The target is Immunity protein 50 of a polymorphic toxin system, from Bacillales.

Target sequence: MIKNIGLITDELQNFSFADIKCISNFNLSFQKEFNVHSSLLDIDFIIEGNGNGYLVQFRFHNPQSISFESGGLYHQISLNIEDITERGWEKMKFEVEDYEENTLHFFCSEIEILSISETNYVI

Starting binder sequence: GEDAEVFVSVTLNFPEPDGDGDEYIDATVNVSQYDDDDDDEVDEIFEEFEEKFEKVIEKLEEGKITFEEVMHKMFALMQEFMKEMEEASN

Modelled complex:
Amino acid sequence: MIKNIGLITDELQNFSFADIKCISNFNLSFQKEFNVHSSLLDIDFIIEGNGNGYLVQFRFHNPQSISFESGGLYHQISLNIEDITERGWEKMKFEVEDYEENTLHFFCSEIEILSISETNYVI
Amino acid sequence: GEDAEVFVSVTLNFPEPDGDGDEYIDATVNVSQYDDDDDDEVDEIFEEFEEKFEKVIEKLEEGKITFEEVMHKMFALMQEFMKEMEEASN
């Protein structure tokens, strides 16, 4: 379950991951808490809906096996997120990938929406 | 704790296609000041990662590698860094 998905669905009632068109920002950070190191992957996606562009910031917790390659333009993406909890892998609950050009692929433990805002960013 | 501290951050910014710039990626590395009383092994890992990362950015600025190559190298370095930090923290 994606935490705070209501931030998107309140703005875009018929939101689908197919509405995500490109990436505008990619931030990978490392943090330390009580001698435990962890990582956060924050991706700003551009979403088109209702004739408007939206910038939505996703936070992916503890990303692993990150592949982010150019098969073309880095900012275009066809995103798929699959819940893989039933595979039984430790701490890996989601698989995130670009299913058309395979330019992005990783696993993570938690997905959360941090913000949504209108943008004039044009694809 | 109450205060998780970010000590390394890598940002890739994708300019708008029809902005005033070309289709290129701006890459920024931010390393916060580490505790100088930490484990010497951790300090050495930190310094090695910084040096490797700076070399990748230098090559990009010199035009010797593409942004695709930068992204590949940066992710490999970050994964290596995370593995080494986990080993040093055990």
């Amino acid at each position: 379950m994606i935490k705070n998905i209501g931030l998107i669905t309140d703005e875009l009632q018929n939101f689908s991951f197919a509405d995500i068109k490109c990436i505008s920002n990619f931030n990978l950070s490392f943090q330390k808490e009580f001698n435990v190191h962890s990582s956060l992957l924050d991706i700003d996606f551009i979403i088109e809906g209702n004739g408007n562009g939206y910038l939505v910031q996703f936070r992916f917790h503890n990303p692993q096996s990150i592949s982010f390659e150019s098969g073309g333009l880095y900012h275009q993406i066809s995103l798929n997120i699959e819940d893989i909890t039933e595979r039984g892998w430790e701490k890996m609950k989601f698989e995130v990938e670009d299913y058309e050009e395979n330019t992005l692929h990783f696993f993570c433990s938690e997905i959360e929406i941090l913000s949504i805002s209108e943008t004039n960013y044009v694809i | 704790g109450e205060d998780a501290e970010v000590f390394v951050s890598v940002t890739l910014n994708f300019p708008e296609p029809d902005g005033d710039g070309d289709e290129y990626i701006d890459a920024t590395v931010n390393v916060s000041q580490y505790d100088d009383d930490d484990d010497d092994e951790v300090d050495e890992i930190f310094e090695e990662f910084e040096e490797k990362f700076e070399k990748v950015i230098e090559k990009l600025e010199e035009g010797k590698i593409t942004f695709e190559e930068v992204m590949h190298k940066m992710f490999a370095l970050m994964q290596e860094f995370m593995k080494e930090m986990e080993e040093a923290s055990n």

All structures and outcomes here are computed predictions, with no experimental confirmation.

## Step 1

Is changing the binder's Glu5 to Gln, Phe67 to Met and Gln79 to Ser likely to make it stickier toward the target?

Prediction: No, likely unchanged, so the starting design remains the baseline. In the binder's first strand, Gln5 keeps the backbone hydrogen bond to target Lys32. In its second helix, position 67 loses its packing against target Tyr74, while Ser79 gains a hydrogen bond to the target's Ile66 backbone. These changes may offset each other.

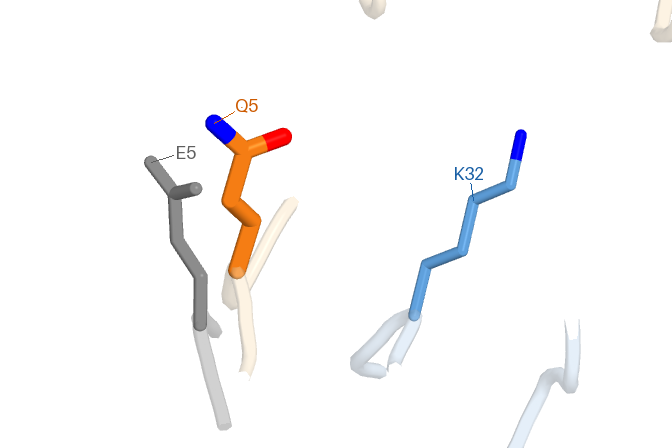
Glu5 to Gln beside target Lys32, with the old side chain gray, the new one orange and target residues blue. In every panel, a dashed line is a polar contact in that particular model; the description keeps to bonds found in a majority of the models.

## Step 2

Would a variant with Thr11 to Asn and Glu23 to Gln outcompete the baseline?

Prediction: Yes, plausibly it would, and it becomes the baseline. Strand position 11 moves its hydrogen bond from target Asn27 to Asn25. Loop position 23, which only grazed target Leu73, now rests against target His75. Either mutation could be responsible.

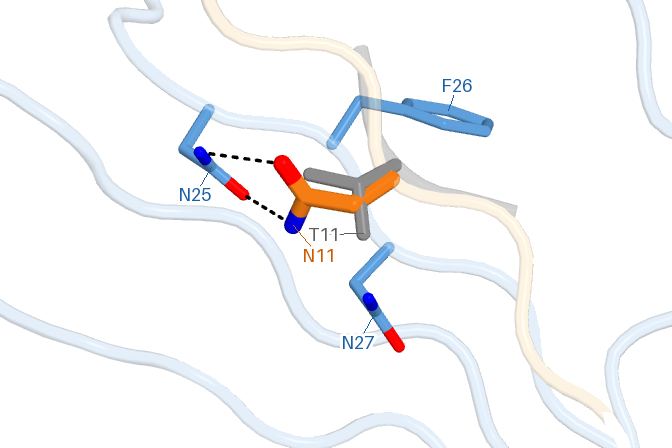
Thr11 to Asn, with target Asn25, Phe26 and Asn27.

## Step 3

Are Leu12 to Phe and Met85 to Ile bad news for binding?

Prediction: No, good news: modelled binding rises, and both carry forward. Like leucine, Phe12 pairs backbones with target Phe26 and packs against it, though a ring may cover that aromatic neighbor better. Helix position 85 has no stable target contact before or after, making Phe12 the likelier, but unproven, contributor.

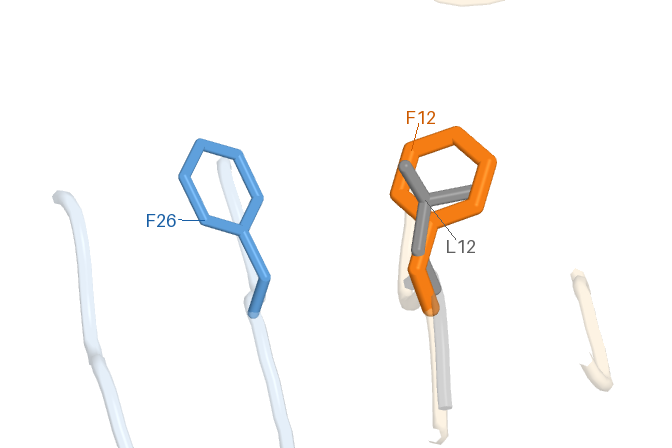
Leu12 to Phe beside target Phe26.

## Step 4

What would you expect from Asn11 to Gln together with Phe14 to Gln?

Prediction: Expect much weaker binding, so both are dropped. The variant cannot be placed reliably on the target. In the baseline, Asn11 hydrogen-bonds to target Asn25 and Asn27, while Phe14, in the same strand, nestles against target Ile23, Ser24, Phe68 and His75. Losing that hydrophobic anchor is a plausible cause, though lengthening residue 11 may also matter.

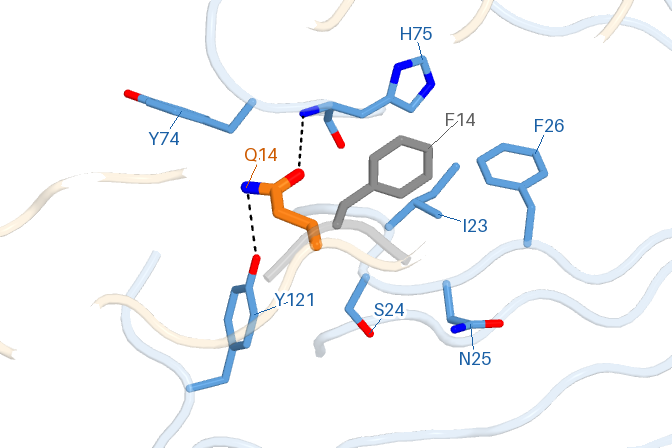
Phe14 to Gln, with target Ile23 through Phe26, Tyr74, His75 and Tyr121.

## Step 5

Are Asp3 to Glu and Phe7 to Tyr likely to make the binder stickier?

Prediction: No, likely less sticky, and the baseline stands. Loop position 3 gives up packing on target Phe34 and only brushes target Glu33, another acid. Strand residue Tyr7 lies against target Ser29 as phenylalanine did, so the contacts reveal no cost of its added hydroxyl.

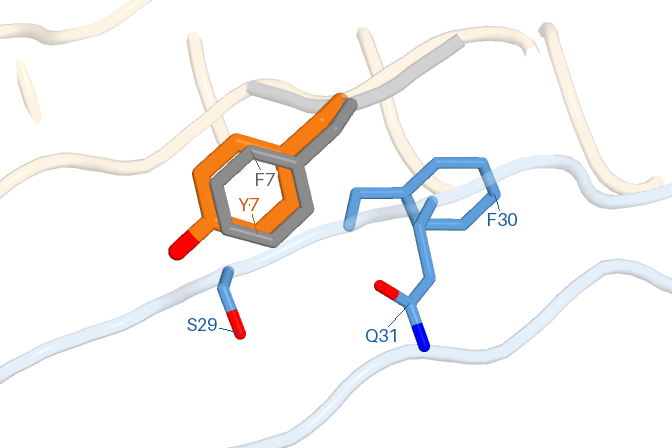
Phe7 to Tyr, with target Ser29, Phe30 and Gln31.

## Step 6

Would a loop variant with Pro15 to Asp, Glu16 to Tyr and Pro17 to Ser outcompete the baseline?

Prediction: No, plausibly it would lose, so it is set aside. Tyr16 packs against target Tyr74, His75 and Tyr121 and bonds to the target backbone at Ile23 and His75, but gives up Glu16's hold on target Val122. Pro15's faint touch on target Tyr121 and Pro17's packing on Tyr74 both vanish. Removing two prolines may also loosen the loop.

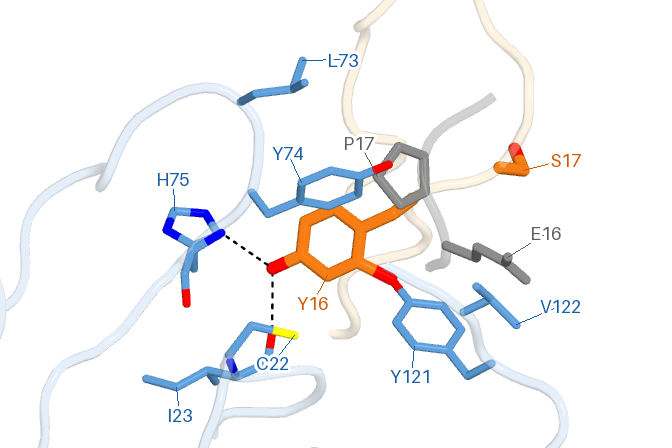
Glu16 to Tyr and Pro17 to Ser, with target residues including Ile23, Tyr74, His75, Tyr121 and Val122.

## Step 7

Are Phe7 to Asn and Met71 to Trp bad news for binding?

Prediction: Yes, modelled binding suffers, and neither is kept. The small, polar Asn7 leaves target Ser29 and only skims Phe30 and Gln31. Helix residue Trp71 meets the same target rings as methionine, Phe26 and Phe68, so its bulk buys no new partner.

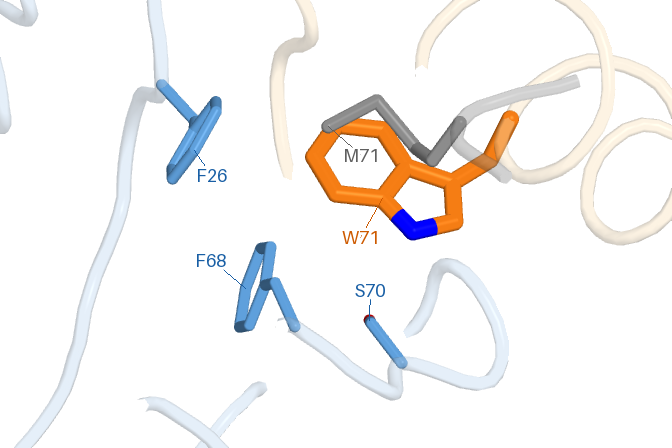
Met71 to Trp near target Phe26, Phe68 and Ser70, with the old binder laid onto the new pose.

## Step 8

What would you expect if Glu5 to His and Val10 to Asn were applied to the binder?

Prediction: Expect weaker binding, likely, leaving the baseline in place. His5 packs against target Glu33 and removes a like-charge pairing, which should help. Asn10 keeps the backbone bond to target Leu28. The contacts do not explain the decline, though asparagine generally suits a strand less well than valine.

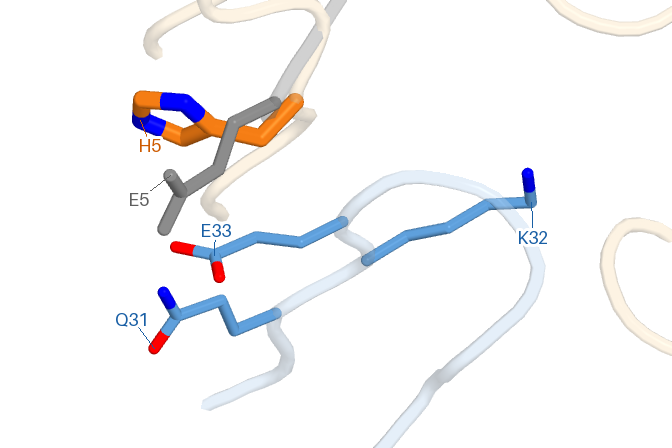
Glu5 to His, with target Gln31, Lys32 and Glu33.

## Step 9

Are Asp22 to Arg and Phe75 to Ile likely to make the binder stickier?

Prediction: Yes, likely stickier, and this becomes the baseline. Helix position 75 keeps target Ile66 and trades Leu28 for Phe26 and Phe68, suggesting that a compact, branched side chain fits this hydrophobic patch. Loop position 22 has no lasting target contact either way, although its charge reversal could act indirectly.

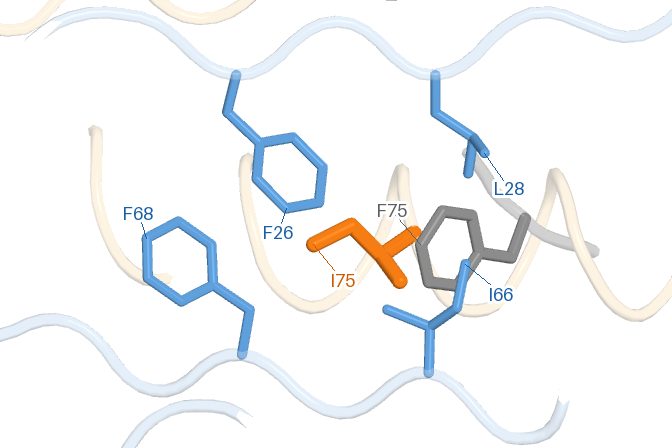
Phe75 to Ile, with target Phe26, Leu28, Ile66 and Phe68.

## Step 10

Would a variant with Asn13 to Asp and Tyr24 to Phe outcompete the baseline?

Prediction: Plausibly not; they look evenly matched, and the baseline stays. Aspartate resembles asparagine in shape and preserves strand position 13's hydrogen bond to target Asn25. Neither ring at loop position 24 engages the target consistently.

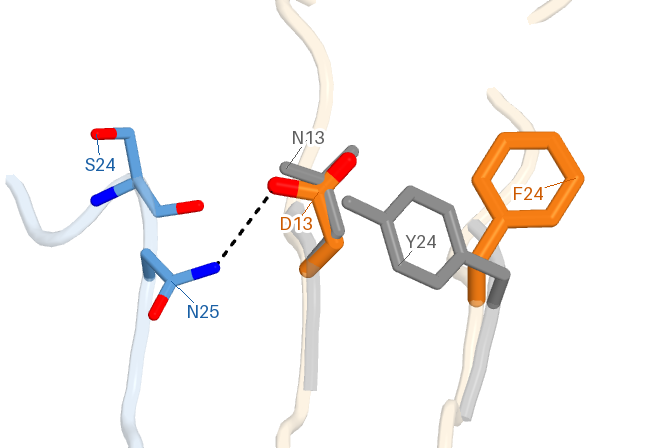
Asn13 to Asp and Tyr24 to Phe, with target Ser24 and Asn25.

## Step 11

Are Met71 to Ile and Glu86 to Asp bad news for binding?

Prediction: No, the modelled news is neutral, and neither is adopted. Met71 packed against target Phe68 and Ser70, whereas the shorter Ile71 scarcely reaches Phe68. Farther along the helix, Asp86 turns a glancing contact with target His37 into a hydrogen bond and forms a salt bridge with target Lys32, perhaps compensating.

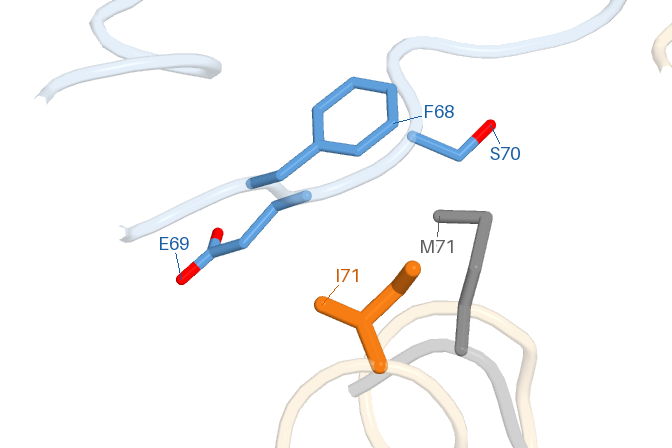
Met71 to Ile, with target Phe68, Glu69 and Ser70.

## Step 12

What would you expect from Val8 to Ala, Met82 to Phe and Ser89 to Asp?

Prediction: Expect stronger binding, probably, and all three enter the baseline. Strand residue Ala8 keeps its backbone bond to target Phe30 and now packs against it too. Phe82 extends the helix's contact from Phe30 to target His37 and Ser38. Asp89 replaces serine's light touches with a salt bridge to target Lys32 and a hydrogen bond to His37. Binder Phe7 also settles against Phe30, and the credit cannot be divided.

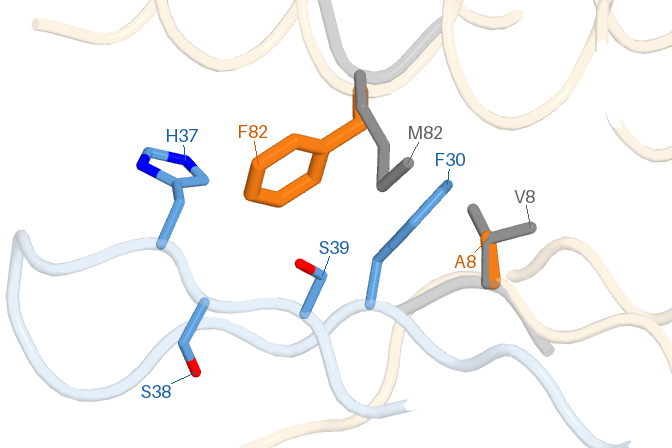
Met82 to Phe and Val8 to Ala, with target Phe30, His37, Ser38 and Ser39.

## Step 13

Are Phe7 to Gln, Ala8 to Ser and Ile85 to Val likely to make the binder stickier?

Prediction: No, likely far less sticky, so all are discarded. Phe7 lay against target Phe30, Gln31, Lys32 and His37, but Gln7 only grazes the first two and loses the backbone bond to Phe30. Ser8 keeps its backbone bond but stops packing on Phe30, and Val85 loses a faint contact with His37. Stripping nonpolar surface from this region probably explains the fall.

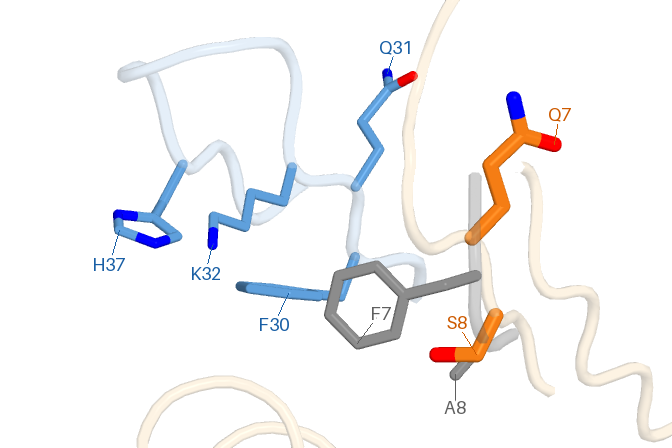
Phe7 to Gln and Ala8 to Ser, with target Phe30, Gln31, Lys32 and His37.

## Step 14

Would a variant with Glu16 to Pro and His72 to Gln outcompete the baseline?

Prediction: No, plausibly it would lose, and the baseline holds. Pro16 still meets target Tyr121 but loses both the packing and the hydrogen bond to target Val122, as the tyrosine variant did. Helix position 72 remains marginal near target Glu69, so the loop mutation is the likelier cause.

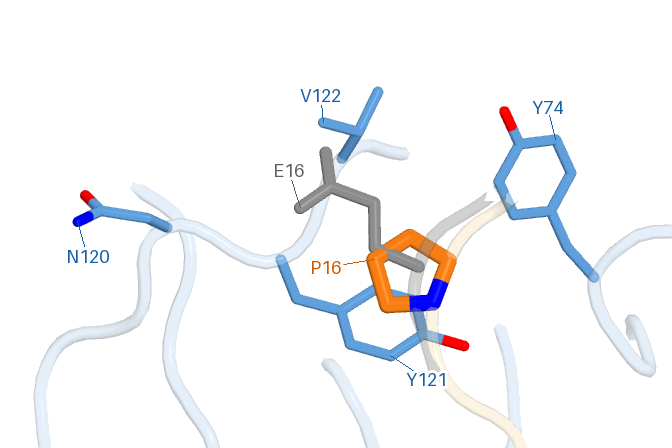
Glu16 to Pro, with target Tyr74, Asn120, Tyr121 and Val122.

## Step 15

Are Val6 to Ile and Phe82 to Glu bad news for binding?

Prediction: No, modelled binding holds level, and the baseline is retained. Strand position 6 goes from fleeting contacts to packing and backbone pairing with target Lys32, while binder Phe7 loses its grip on target Phe30. Glu82 still packs on Phe30, exchanging target His37 and Ser38 for a hydrogen bond to Ser39. A ring at 82 thus seems dispensable.

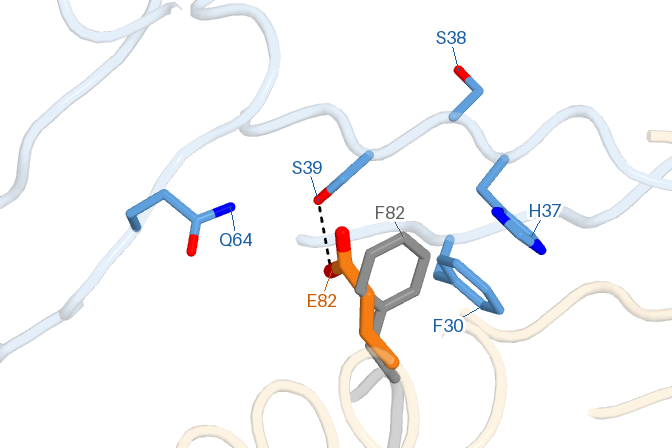
Phe82 to Glu, with target Phe30, His37, Ser38, Ser39 and Gln64.

## Step 16

What would you expect from Pro15 to Gly with Phe82 to Gln?

Prediction: Expect stronger binding, probably, making this the baseline. Pro15 barely met target Tyr121, whereas flexible Gly15 forms a backbone hydrogen bond to it. Gln82 packs on target Phe30 and bonds to Ser39, as glutamate did, while binder Ile85 and Glu86 take over packing on target His37. A neutral amide may sit better beside Phe30 than an acid, but the accompanying mutations differ.

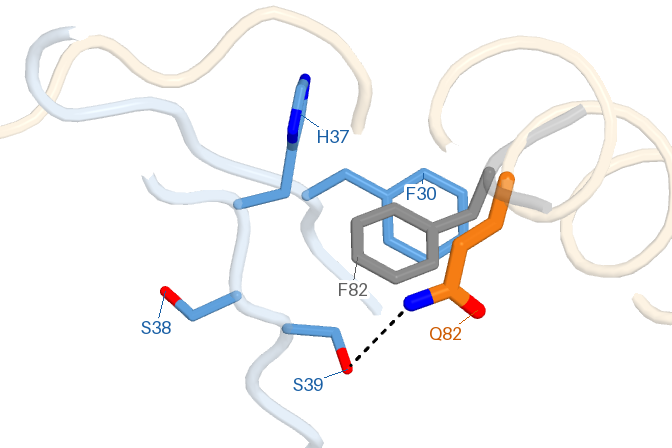
Phe82 to Gln, with target Phe30, His37, Ser38 and Ser39.

## Step 17

Are Glu68 to Asp and Ala76 to Asp likely to make the binder stickier?

Prediction: No, likely unchanged, so neither carries forward. Helix position 68 trades a slight touch on target Gly72 for packing and a hydrogen bond with target Ser70, while position 76 stays uninvolved. Binder Gln82 loses its bond to target Ser39, possibly cancelling the gain.

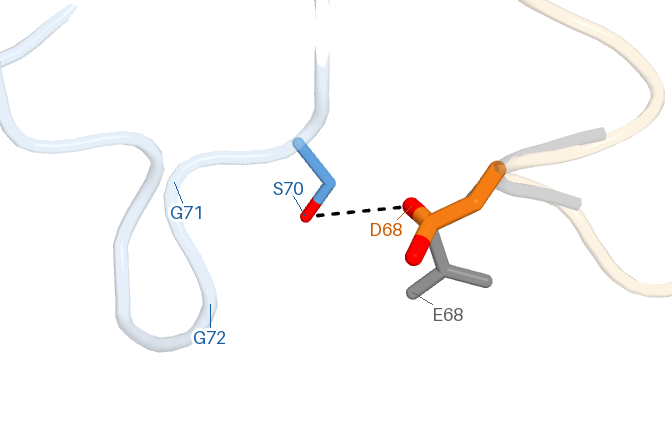
Glu68 to Asp, with target Ser70, Gly71 and Gly72.

## Step 18

Would a variant with Ala4 to His and Phe12 to Val outcompete the baseline?

Prediction: No, plausibly it would lose by a wide margin, and it is dropped. Loop residue His4 stays against target Glu33 and swaps packing on Gln31 for a hydrogen bond. Val12 retains the backbone bond to target Phe26 but no longer packs against it. Leucine and phenylalanine both did, suggesting that valine is too short.

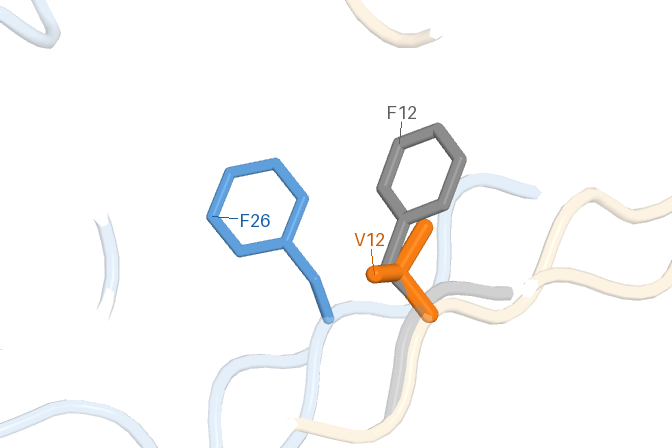
Phe12 to Val beside target Phe26.

## What the target wants

The best design comes from step 16 and is predicted to bind far better than the start. It carries Ala8, Asn11, Phe12, Gly15, Arg22, Gln23, Ile75, Gln82, Ile85 and Asp89.

Final binder sequence: GEDAEVFASVNFNFGEPDGDGRQYIDATVNVSQYDDDDDDEVDEIFEEFEEKFEKVIEKLEEGKITFEEVMHKMIALMQEFQKEIEEADN

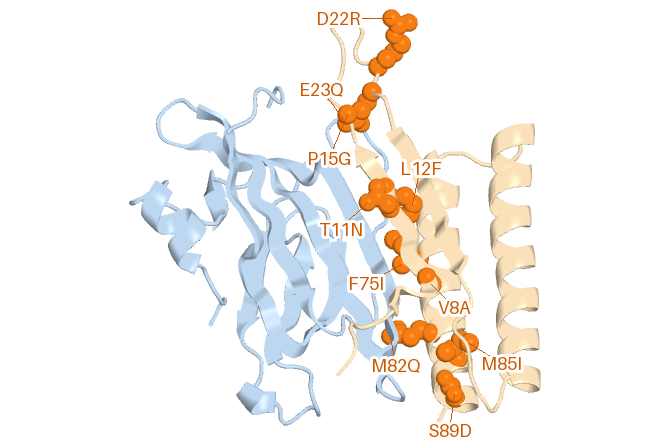
The final complex, with the target pale blue, the binder pale orange and side chains that differ from the start as orange spheres.

Because the mutations come in groups, individual preferences are inferences. The predictions favor a binder strand that pairs backbones with the target from Ser24 to Lys32. Along it, they favor phenylalanine at 7, 12 and 14, alanine at 8 against target Phe30, and short hydrogen-bonding residues at 11 and 13 facing target Asn25 and Asn27. In the following loop, Gly15 and Glu16 hold target Tyr121 and Val122.

On the binder's second helix, the predictions favor Ile75 against target Phe26, Ile66 and Phe68, Gln82 between target Phe30 and Ser39, and Asp89 near target Lys32 and His37. They argue against polar replacements at binder positions 7, 10 and 14, a short side chain at 12, and loop mutations that release target Val122.